# Mutational analysis of a nanobody against a CENP-V/GFA domain

The target is a CENP-V/GFA domain-containing protein from Gammaproteobacteria.

Target sequence: MKIHASCSCTKVQFESEIEPVIQLCCHCLDCQDALQADYAEIAFFKISSAKWSGATESKNYVADSGSRTRREQCAECSTVMFDRSEGFPKLIGVMMAQIKPPFSSEPACHVYIKDKQAKVLIPDGIKTYEKGIS

Starting nanobody, numbered sequentially along the chain: QVQLVESGGGLVQSGDSLRLSCTASGRSIEFYNMGWYRQAPGKRRELVADIFVGGGTYYADSVKGRFTISRDNTKDTVYLQMNSLKPEDTAVYYCNAEDLHSTDEYWGKGTQVTVSS

Co-folded model of the target and the binder:
């Protein structure tokens, strides 16, 4: 089954032949700011099994871990689409909100909970990390 | 460094089942994508099945519905349950570990599976 994602205006497209390597919720301040949300849900796919197209604009930032990350948004509609991180060099992160059904969110962990908003509750039994996965 | 040791290969008849195991030492497999590959004589090594850090799986079309990959991170072991074996499944089967955080990957020495008609 192919997994498909697109920006709101559909000019940026993504597909993968293979399920994500990991899905996670990232609570870092950069994610909160970029998505204007309590956290980002991101699915990380193997670059080698994925294709994407369409014009994007990027911002670069350095996570508390020291890893550089490129965040990409659609050049036309500004939908945040991708994260490319030094911490996962073979993977591309895709915002879960942009992935089409029937694919469903099953996060394996929460990361950067040092920045988590107090109102957000994380169910017992899900792994959490103060910073990135380690 | 991660060292991978496969076991469970052997000679079986067409239609039989076999379970391969791959045990890792040196590091926990928790943050590794694990996979099984196979290579028949005179052929390229091909992917059989992957199981990812997050639990997702992938199977080659030739084995879908017959083979099942699973992992037990507490035992640092990955398994390949092979059902309805065919002579075309005859190969050396290799375990692979791919690090989540780098480009490093590791290979076992392989275990022979031979399926006679």
């Amino acid at each position: 089954m192919k997994i498909h994602a697109s920006c709101s205006c559909t000019k940026v497209q993504f597909e993968s032949e293979i399920e994500p390597v990991i899905q996670l919720c990232c609570h870092c301040l950069d994610c909160q700011d970029a998505l204007q949300a309590d956290y980002a849900e991101i699915a990380f796919f193997k670059i080698s099994s994925a294709k994407w197209s369409g014009a994007t604009e990027s911002k670069n930032y350095v996570a508390d871990s020291g890893s550089r990350t490129r965040r990409e948004q659609c050049a036309e509609c500004s939908t945040v689409m991708f994260d490319r991180s030094e911490g996962f060099p073979k993977l591309i992160g895709v915002m879960m909100a942009q992935i089409k059904p029937p694919f469903s969110s099953e996060p394996a962990c929460h990361v950067y909970i040092k920045d988590k908003q107090a109102k957000v509750l994380i169910p017992d039994g899900i792994k959490t990390y103060e910073k990135g996965i380690s | 460094q991660v060292q991978l040791v496969e076991s469970g290969g052997g000679l079986v008849q067409s239609g039989d089942s076999l379970r391969l195991s791959c045990t890792a030492s040196g590091r926990s497999i928790e943050f590794y994508n694990m996979g099984w590959y196979r290579q028949a004589p005179g052929k390229r090594r091909e992917l059989v099945a992957d199981i990812f850090v997050g639990g997702g799986t992938y199977y080659a079309d030739s084995v879908k519905g017959r083979f099942t990959i699973s992992r037990d991170n507490t035992k640092d072991t990955v398994y390949l349950q092979m059902n309805s074996l065919k002579p075309e499944d005859t190969a050396v089967y290799y375990c692979n570990a791919e690090d989540l955080h780098s480009t490093d990957e590791y290979w076992g020495k392989g275990t022979q599976v031979t399926v006679s008609s």

Every structure and binding outcome described here is a computational prediction, not a measurement.

(1) One would expect the Gly56→Tyr, Leu100→Lys mutant to bind far more weakly than the starting design, the first incumbent. Originally, Gly56 in CDR2 grazes target Glu19, and Leu100 in CDR3 rests against target Phe88. The mutant has no reliable pose. A charge beside an aromatic ring may be unfavourable, but the added tyrosine could equally be responsible.

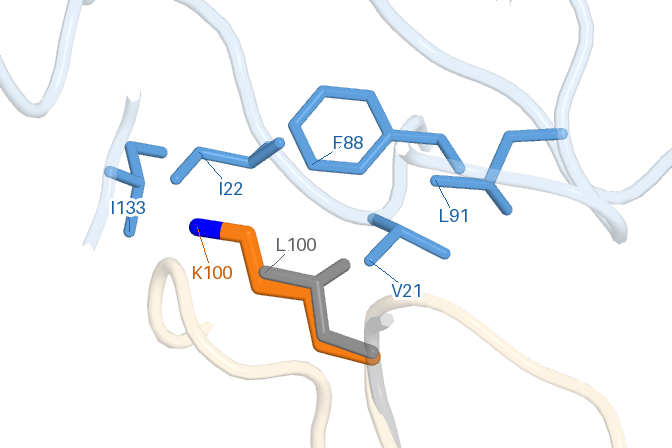
Leu100→Lys, overlaid on the earlier design's pose near target Phe88, Leu91 and Ile133, with the old side chain gray, the new one orange and target residues blue. Throughout, dashed lines are the polar contacts of just the one model drawn; the discussion ignores those that don't recur across predictions.

(2) Predicted affinity after Glu98→Leu stands far below that of the incumbent. This CDR3 glutamate forms salt bridges with target Lys46 and Lys90. Leucine cannot pair with either, which probably explains why no dependable binding mode emerges.

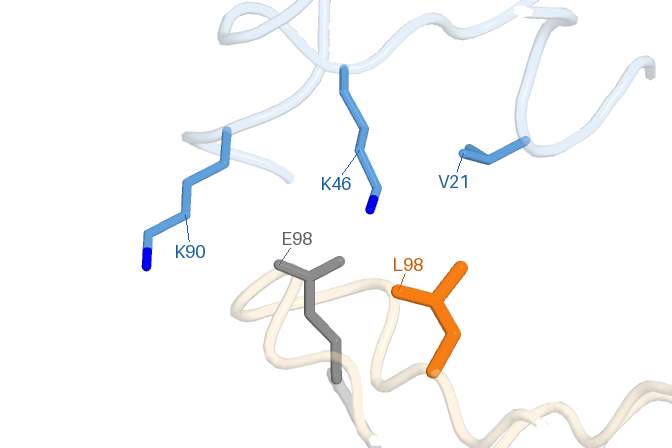
Glu98→Leu with target Val21, Lys46 and Lys90.

(3) Val53→Phe greatly weakens predicted binding. The CDR2 valine lies just within reach of target Val21 and Ile22, whereas the mutant cannot be placed with confidence. Although these neighbours are hydrophobic, there may be too little room for a ring.

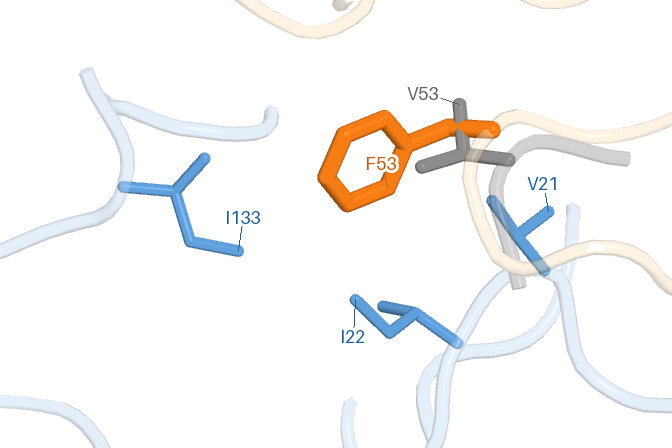
Val53→Phe with target Val21, Ile22 and Ile133.

(4) The Tyr58→Asn mutant is expected to bind more tightly and becomes the incumbent. Both side chains at this CDR2 position lie against target Ile18, so the ring appears dispensable. Binder Asp50 also loses its salt bridge to target Lys46, and the contacts leave the gain unexplained.

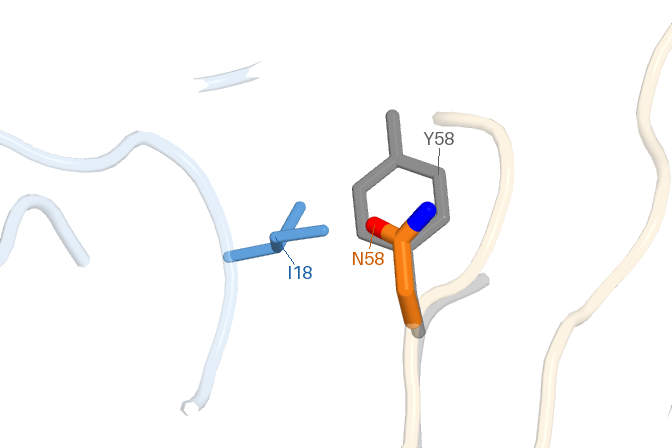
Tyr58→Asn beside target Ile18.

(5) Modelled affinity after Thr103→Gly stands above that of the incumbent, and the mutation is kept. The CDR3 threonine presses against target Lys90, which glycine only brushes. Binder Phe31 gains contact with target Tyr129, while binder Phe52 leaves target Lys46 and binder His101 loses its hydrogen bond to the target's Gly87 backbone. A smaller, more flexible residue may let the loop settle more comfortably.

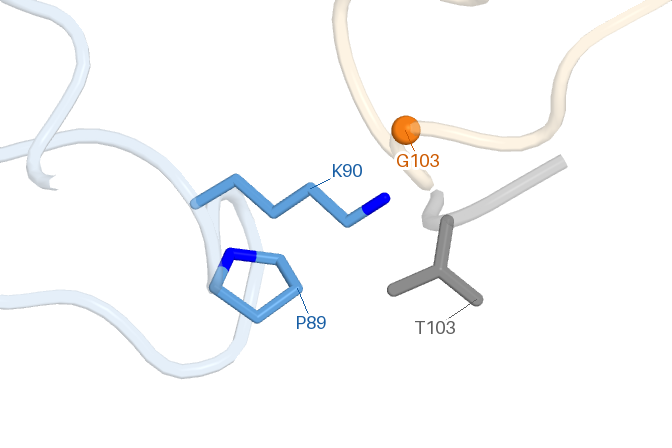
Thr103→Gly with target Pro89 and Lys90.

(6) Together, Leu100→Phe and Ser102→Arg weaken predicted binding, and neither is kept. Phenylalanine retains the leucine's contacts with target Phe88 and Ile133 and adds Val21. Arginine trades the serine's faint contact with target Pro89 for equally faint ones with Glu86 and Lys90, while binder Phe31 loses target Tyr129. The cost cannot be assigned to either mutation alone.

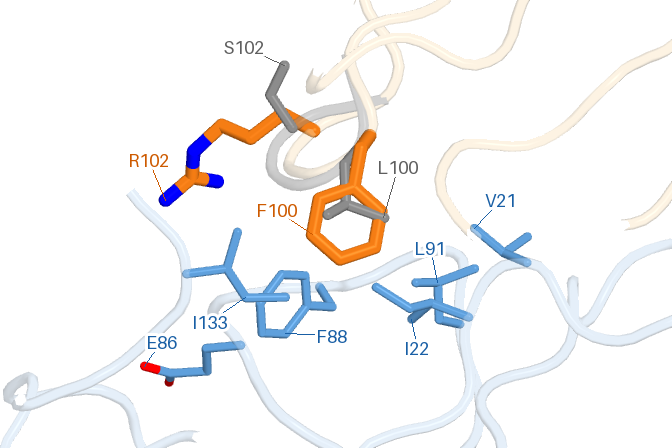
Leu100→Phe and Ser102→Arg with target Val21, Glu86, Phe88 and Ile133.

(7) One would expect the Phe52→Gln, Thr57→Ile mutant to bind far more weakly than the incumbent. In CDR2, Phe52 spans target Ile18 and Val21, but glutamine reaches only Val21. Isoleucine also gives up the threonine's marginal contact with target Glu19. Poorer coverage of the hydrophobic pair is a plausible cause, though the two effects are not separated.

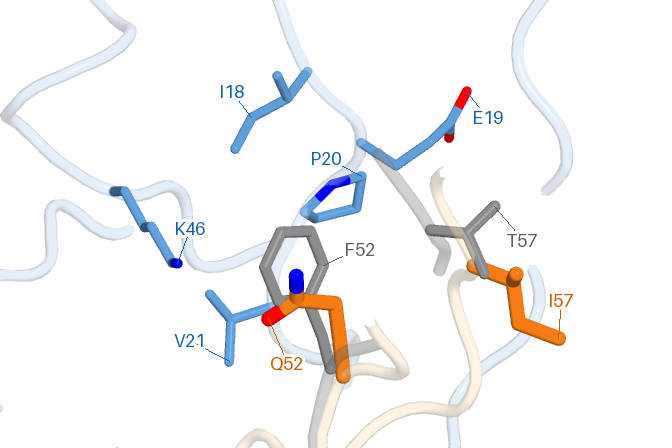
Phe52→Gln and Thr57→Ile with target Ile18, Glu19 and Val21.

(8) Computed affinity after Phe52→Tyr and Leu100→Trp stands below that of the incumbent. Tyrosine preserves the contacts with target Ile18 and Val21. Tryptophan keeps target Ile133 but leaves Phe88 for Val21, Ile22 and Leu91. Binder Val53 now packs against target Val21 and Ile22, Phe31 loses target Tyr129, and the His101 hydrogen bond moves from the target's Ile133 backbone to Gly87. The added bulk seems to rearrange the interface without improving its fit.

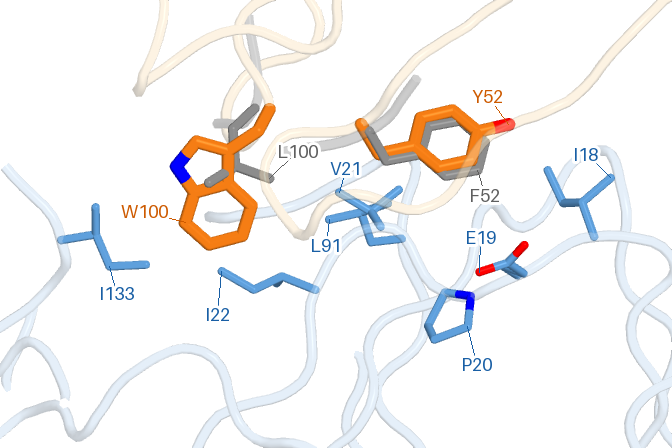
Phe52→Tyr and Leu100→Trp with target Ile18, Val21, Ile22, Leu91 and Ile133.

(9) Gly54→Phe with His101→Tyr greatly weakens predicted binding. Gly54 in CDR2 makes a backbone-to-backbone hydrogen bond with target Val21, which phenylalanine exchanges for packing against Ile22, Ala108, Cys109 and Ile133. Binder Phe52 slides from target Ile18 to Pro20, and Phe31 loses target Tyr129. Tyrosine reproduces the histidine's packing against target Phe88 and Ile133 and its bond to the Ile133 backbone, so position 54 is the likelier cause.

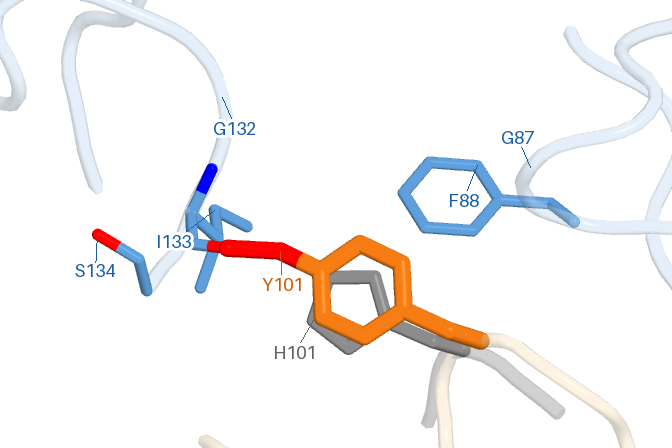
His101→Tyr with target Gly87, Phe88 and Ile133.

(10) The Ser102→Gly, Gly103→Ala mutant should, by prediction, bind more weakly than the incumbent. The light contact at position 102 moves from target Pro89 to Lys90, while alanine at 103 makes no lasting contact. Binder Glu98 switches its salt bridge from target Lys46 to Lys90, and the His101 hydrogen bond shifts from target Ile133 to Gly87. These small changes apparently reposition CDR3.

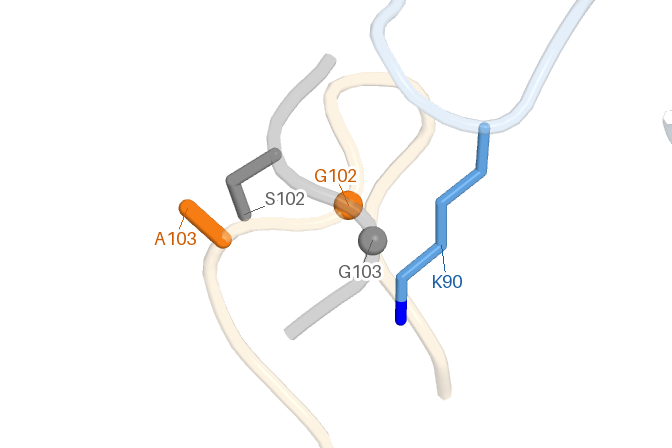
Ser102→Gly and Gly103→Ala near target Lys90.

(11) Predicted affinity after Gly54→Pro stands far below that of the incumbent, and no credible pose is found. Proline lacks an amide hydrogen and restricts the backbone, either of which could disrupt the pairing that glycine makes with target Val21.

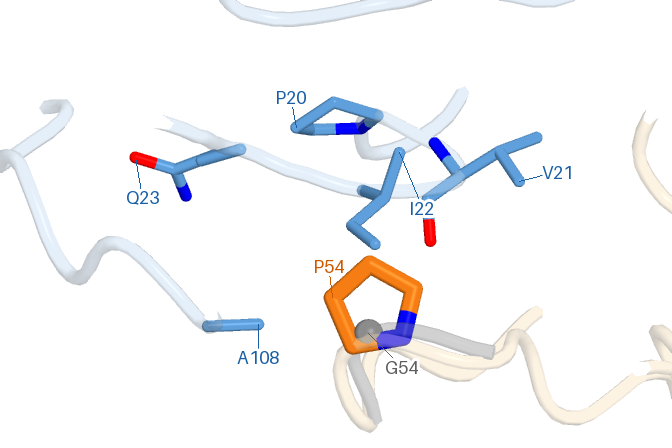
Gly54→Pro, overlaid on the earlier design's pose near target Pro20, Val21 and Ile22.

(12) Phe31→Leu with Gly56→Asn strengthens predicted binding, and both pass into the new incumbent. In CDR1, leucine keeps the phenylalanine's contacts with target Ile133 and Ser134 but relinquishes Tyr129. Where glycine only grazed target Glu19, asparagine packs against it and hydrogen-bonds to the Pro20 backbone. That bond is an attractive explanation, although neither mutation is tested alone.

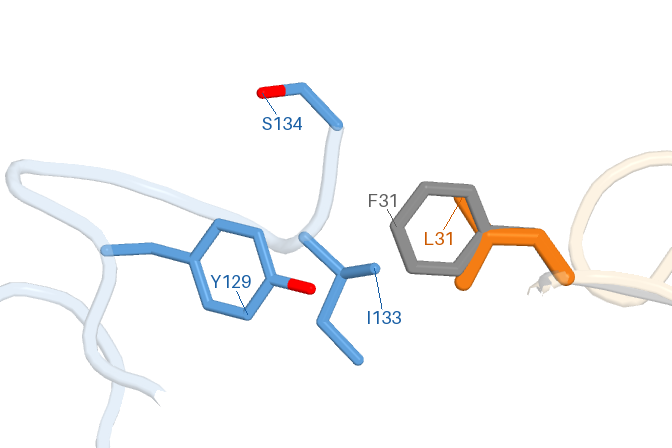
Phe31→Leu with target Tyr129, Ile133 and Ser134.

(13) One would expect the Gly103→Trp mutant to bind far more weakly. In the current incumbent, the Gly103 backbone hydrogen-bonds to target Lys90. Tryptophan replaces this bond with packing against Pro89, Lys90 and Leu91. Taken with the threonine and alanine results, this suggests that a side chain here hinders the loop's approach.

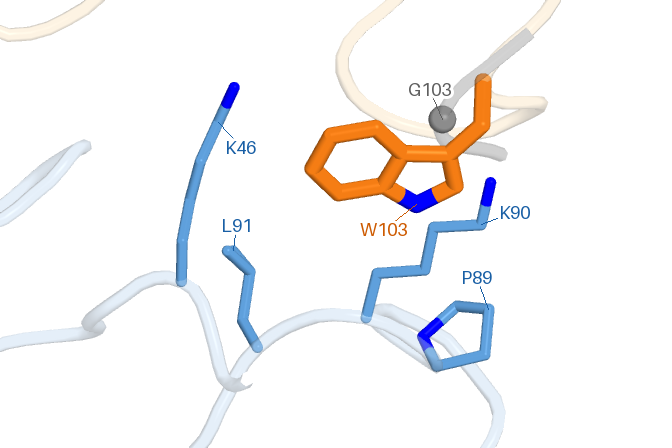
Gly103→Trp with target Pro89, Lys90 and Leu91.

(14) Modelled affinity after Phe52→Leu stands far below that of the incumbent. Like glutamine, leucine holds target Val21 but loses Ile18. This single mutation suggests that hydrophobicity is insufficient and that the ring's reach matters.

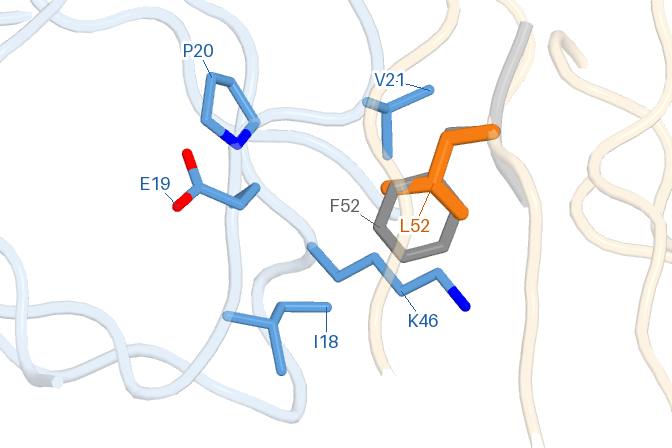
Phe52→Leu with target Ile18 and Val21.

(15) Asn33→Leu with Ser102→Gly greatly weakens predicted binding. The CDR1 asparagine only skims target Val21, whereas leucine packs against both Val21 and Lys46. Glycine at 102 stays near target Pro89 but no longer meets Lys90. Binder Phe52 gains contact with target Lys46 and His101 bonds to the target's Gly87 backbone, but Gly103 loses its hydrogen bond and Glu98 again abandons target Lys46 for Lys90. Both mutants carrying Ser102→Gly show this switch, hinting that the serine helps organise CDR3, although leucine may also crowd Lys46.

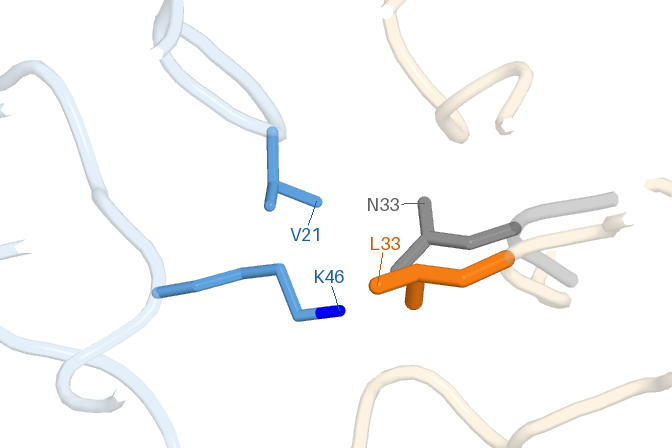
Asn33→Leu with target Val21 and Lys46.

(16) The Gly54→Ser mutant is expected to bind far more weakly than the incumbent. Serine keeps the backbone pairing with target Val21 and adds hydrogen bonds to the Pro20 and Val21 backbone, while binder Phe52 gains target Pro20 and Lys46. These contacts do not explain the loss. Since phenylalanine and proline also fare badly, the loop may need a conformation that glycine adopts most easily.

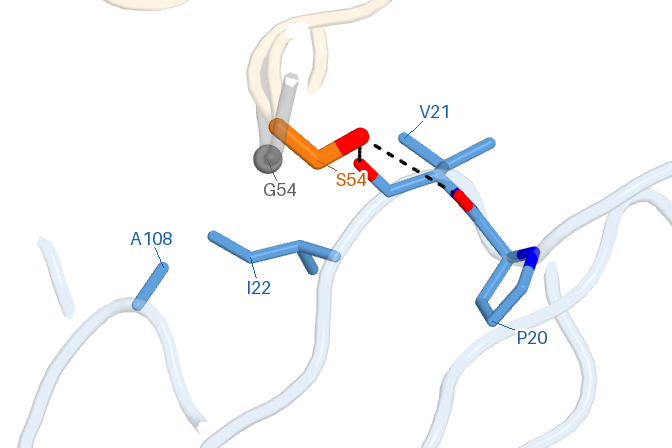
Gly54→Ser with target Pro20, Val21, Ile22 and Ala108.

(17) Computed affinity after Phe52→Lys stands far below that of the incumbent, with no trustworthy pose. A flexible, charged side chain is presumably a poor substitute for the ring covering target Ile18 and Val21, particularly with the target's own Lys46 nearby.

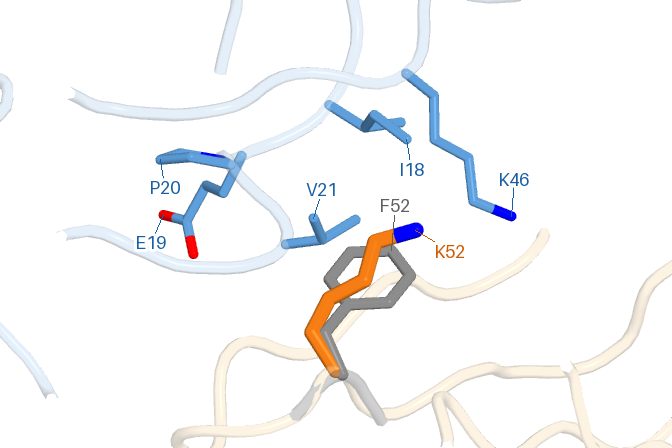
Phe52→Lys, overlaid on the earlier design's pose near target Ile18, Val21 and Lys46.

The best design overall is mutant 12, which carries Phe31→Leu, Gly56→Asn, Tyr58→Asn and Thr103→Gly. It is predicted to bind far better than the starting nanobody, with a confidently modelled interface.

Final sequence: QVQLVESGGGLVQSGDSLRLSCTASGRSIELYNMGWYRQAPGKRRELVADIFVGGNTNYADSVKGRFTISRDNTKDTVYLQMNSLKPEDTAVYYCNAEDLHSGDEYWGKGTQVTVSS

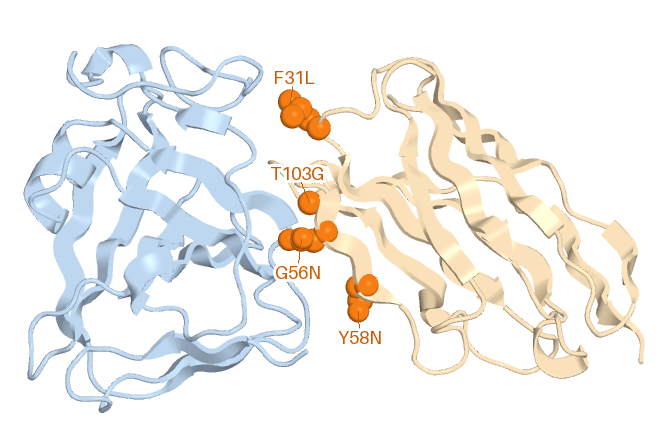
The final complex, with the target pale blue, the binder pale orange and side chains that differ from the start as orange spheres.

Against target residues 18 to 21, the predictions favour a CDR2 with phenylalanine at 52 to span Ile18 and Val21, and glycine at 54 to pair with the Val21 backbone. Asparagine is preferred to tyrosine at 58 and, at 56, offers a hydrogen bond to target Pro20. In CDR3 they favour an acidic residue at 98 facing target Lys46, and glycine at 103 beside Lys90. Binder Leu100 and His101 cover target Phe88 and Ile133, with the histidine also bonding to the Ile133 backbone. In CDR1, Leu31 lies against target Ile133 and Ser134, and Glu30 pairs with target Lys127, although that salt bridge is never tested.

The predictions argue against non-aromatic residues at binder position 52, a bulky ring at 53, side chains at 54 or 103, and loss of the charge at 98. Replacing Leu100 or Ser102 also looks unpromising, though the evidence comes only from double mutants. Additional contacts repeatedly accompany weaker predicted binding, so this target appears to reward well-fitted loops more than added bulk.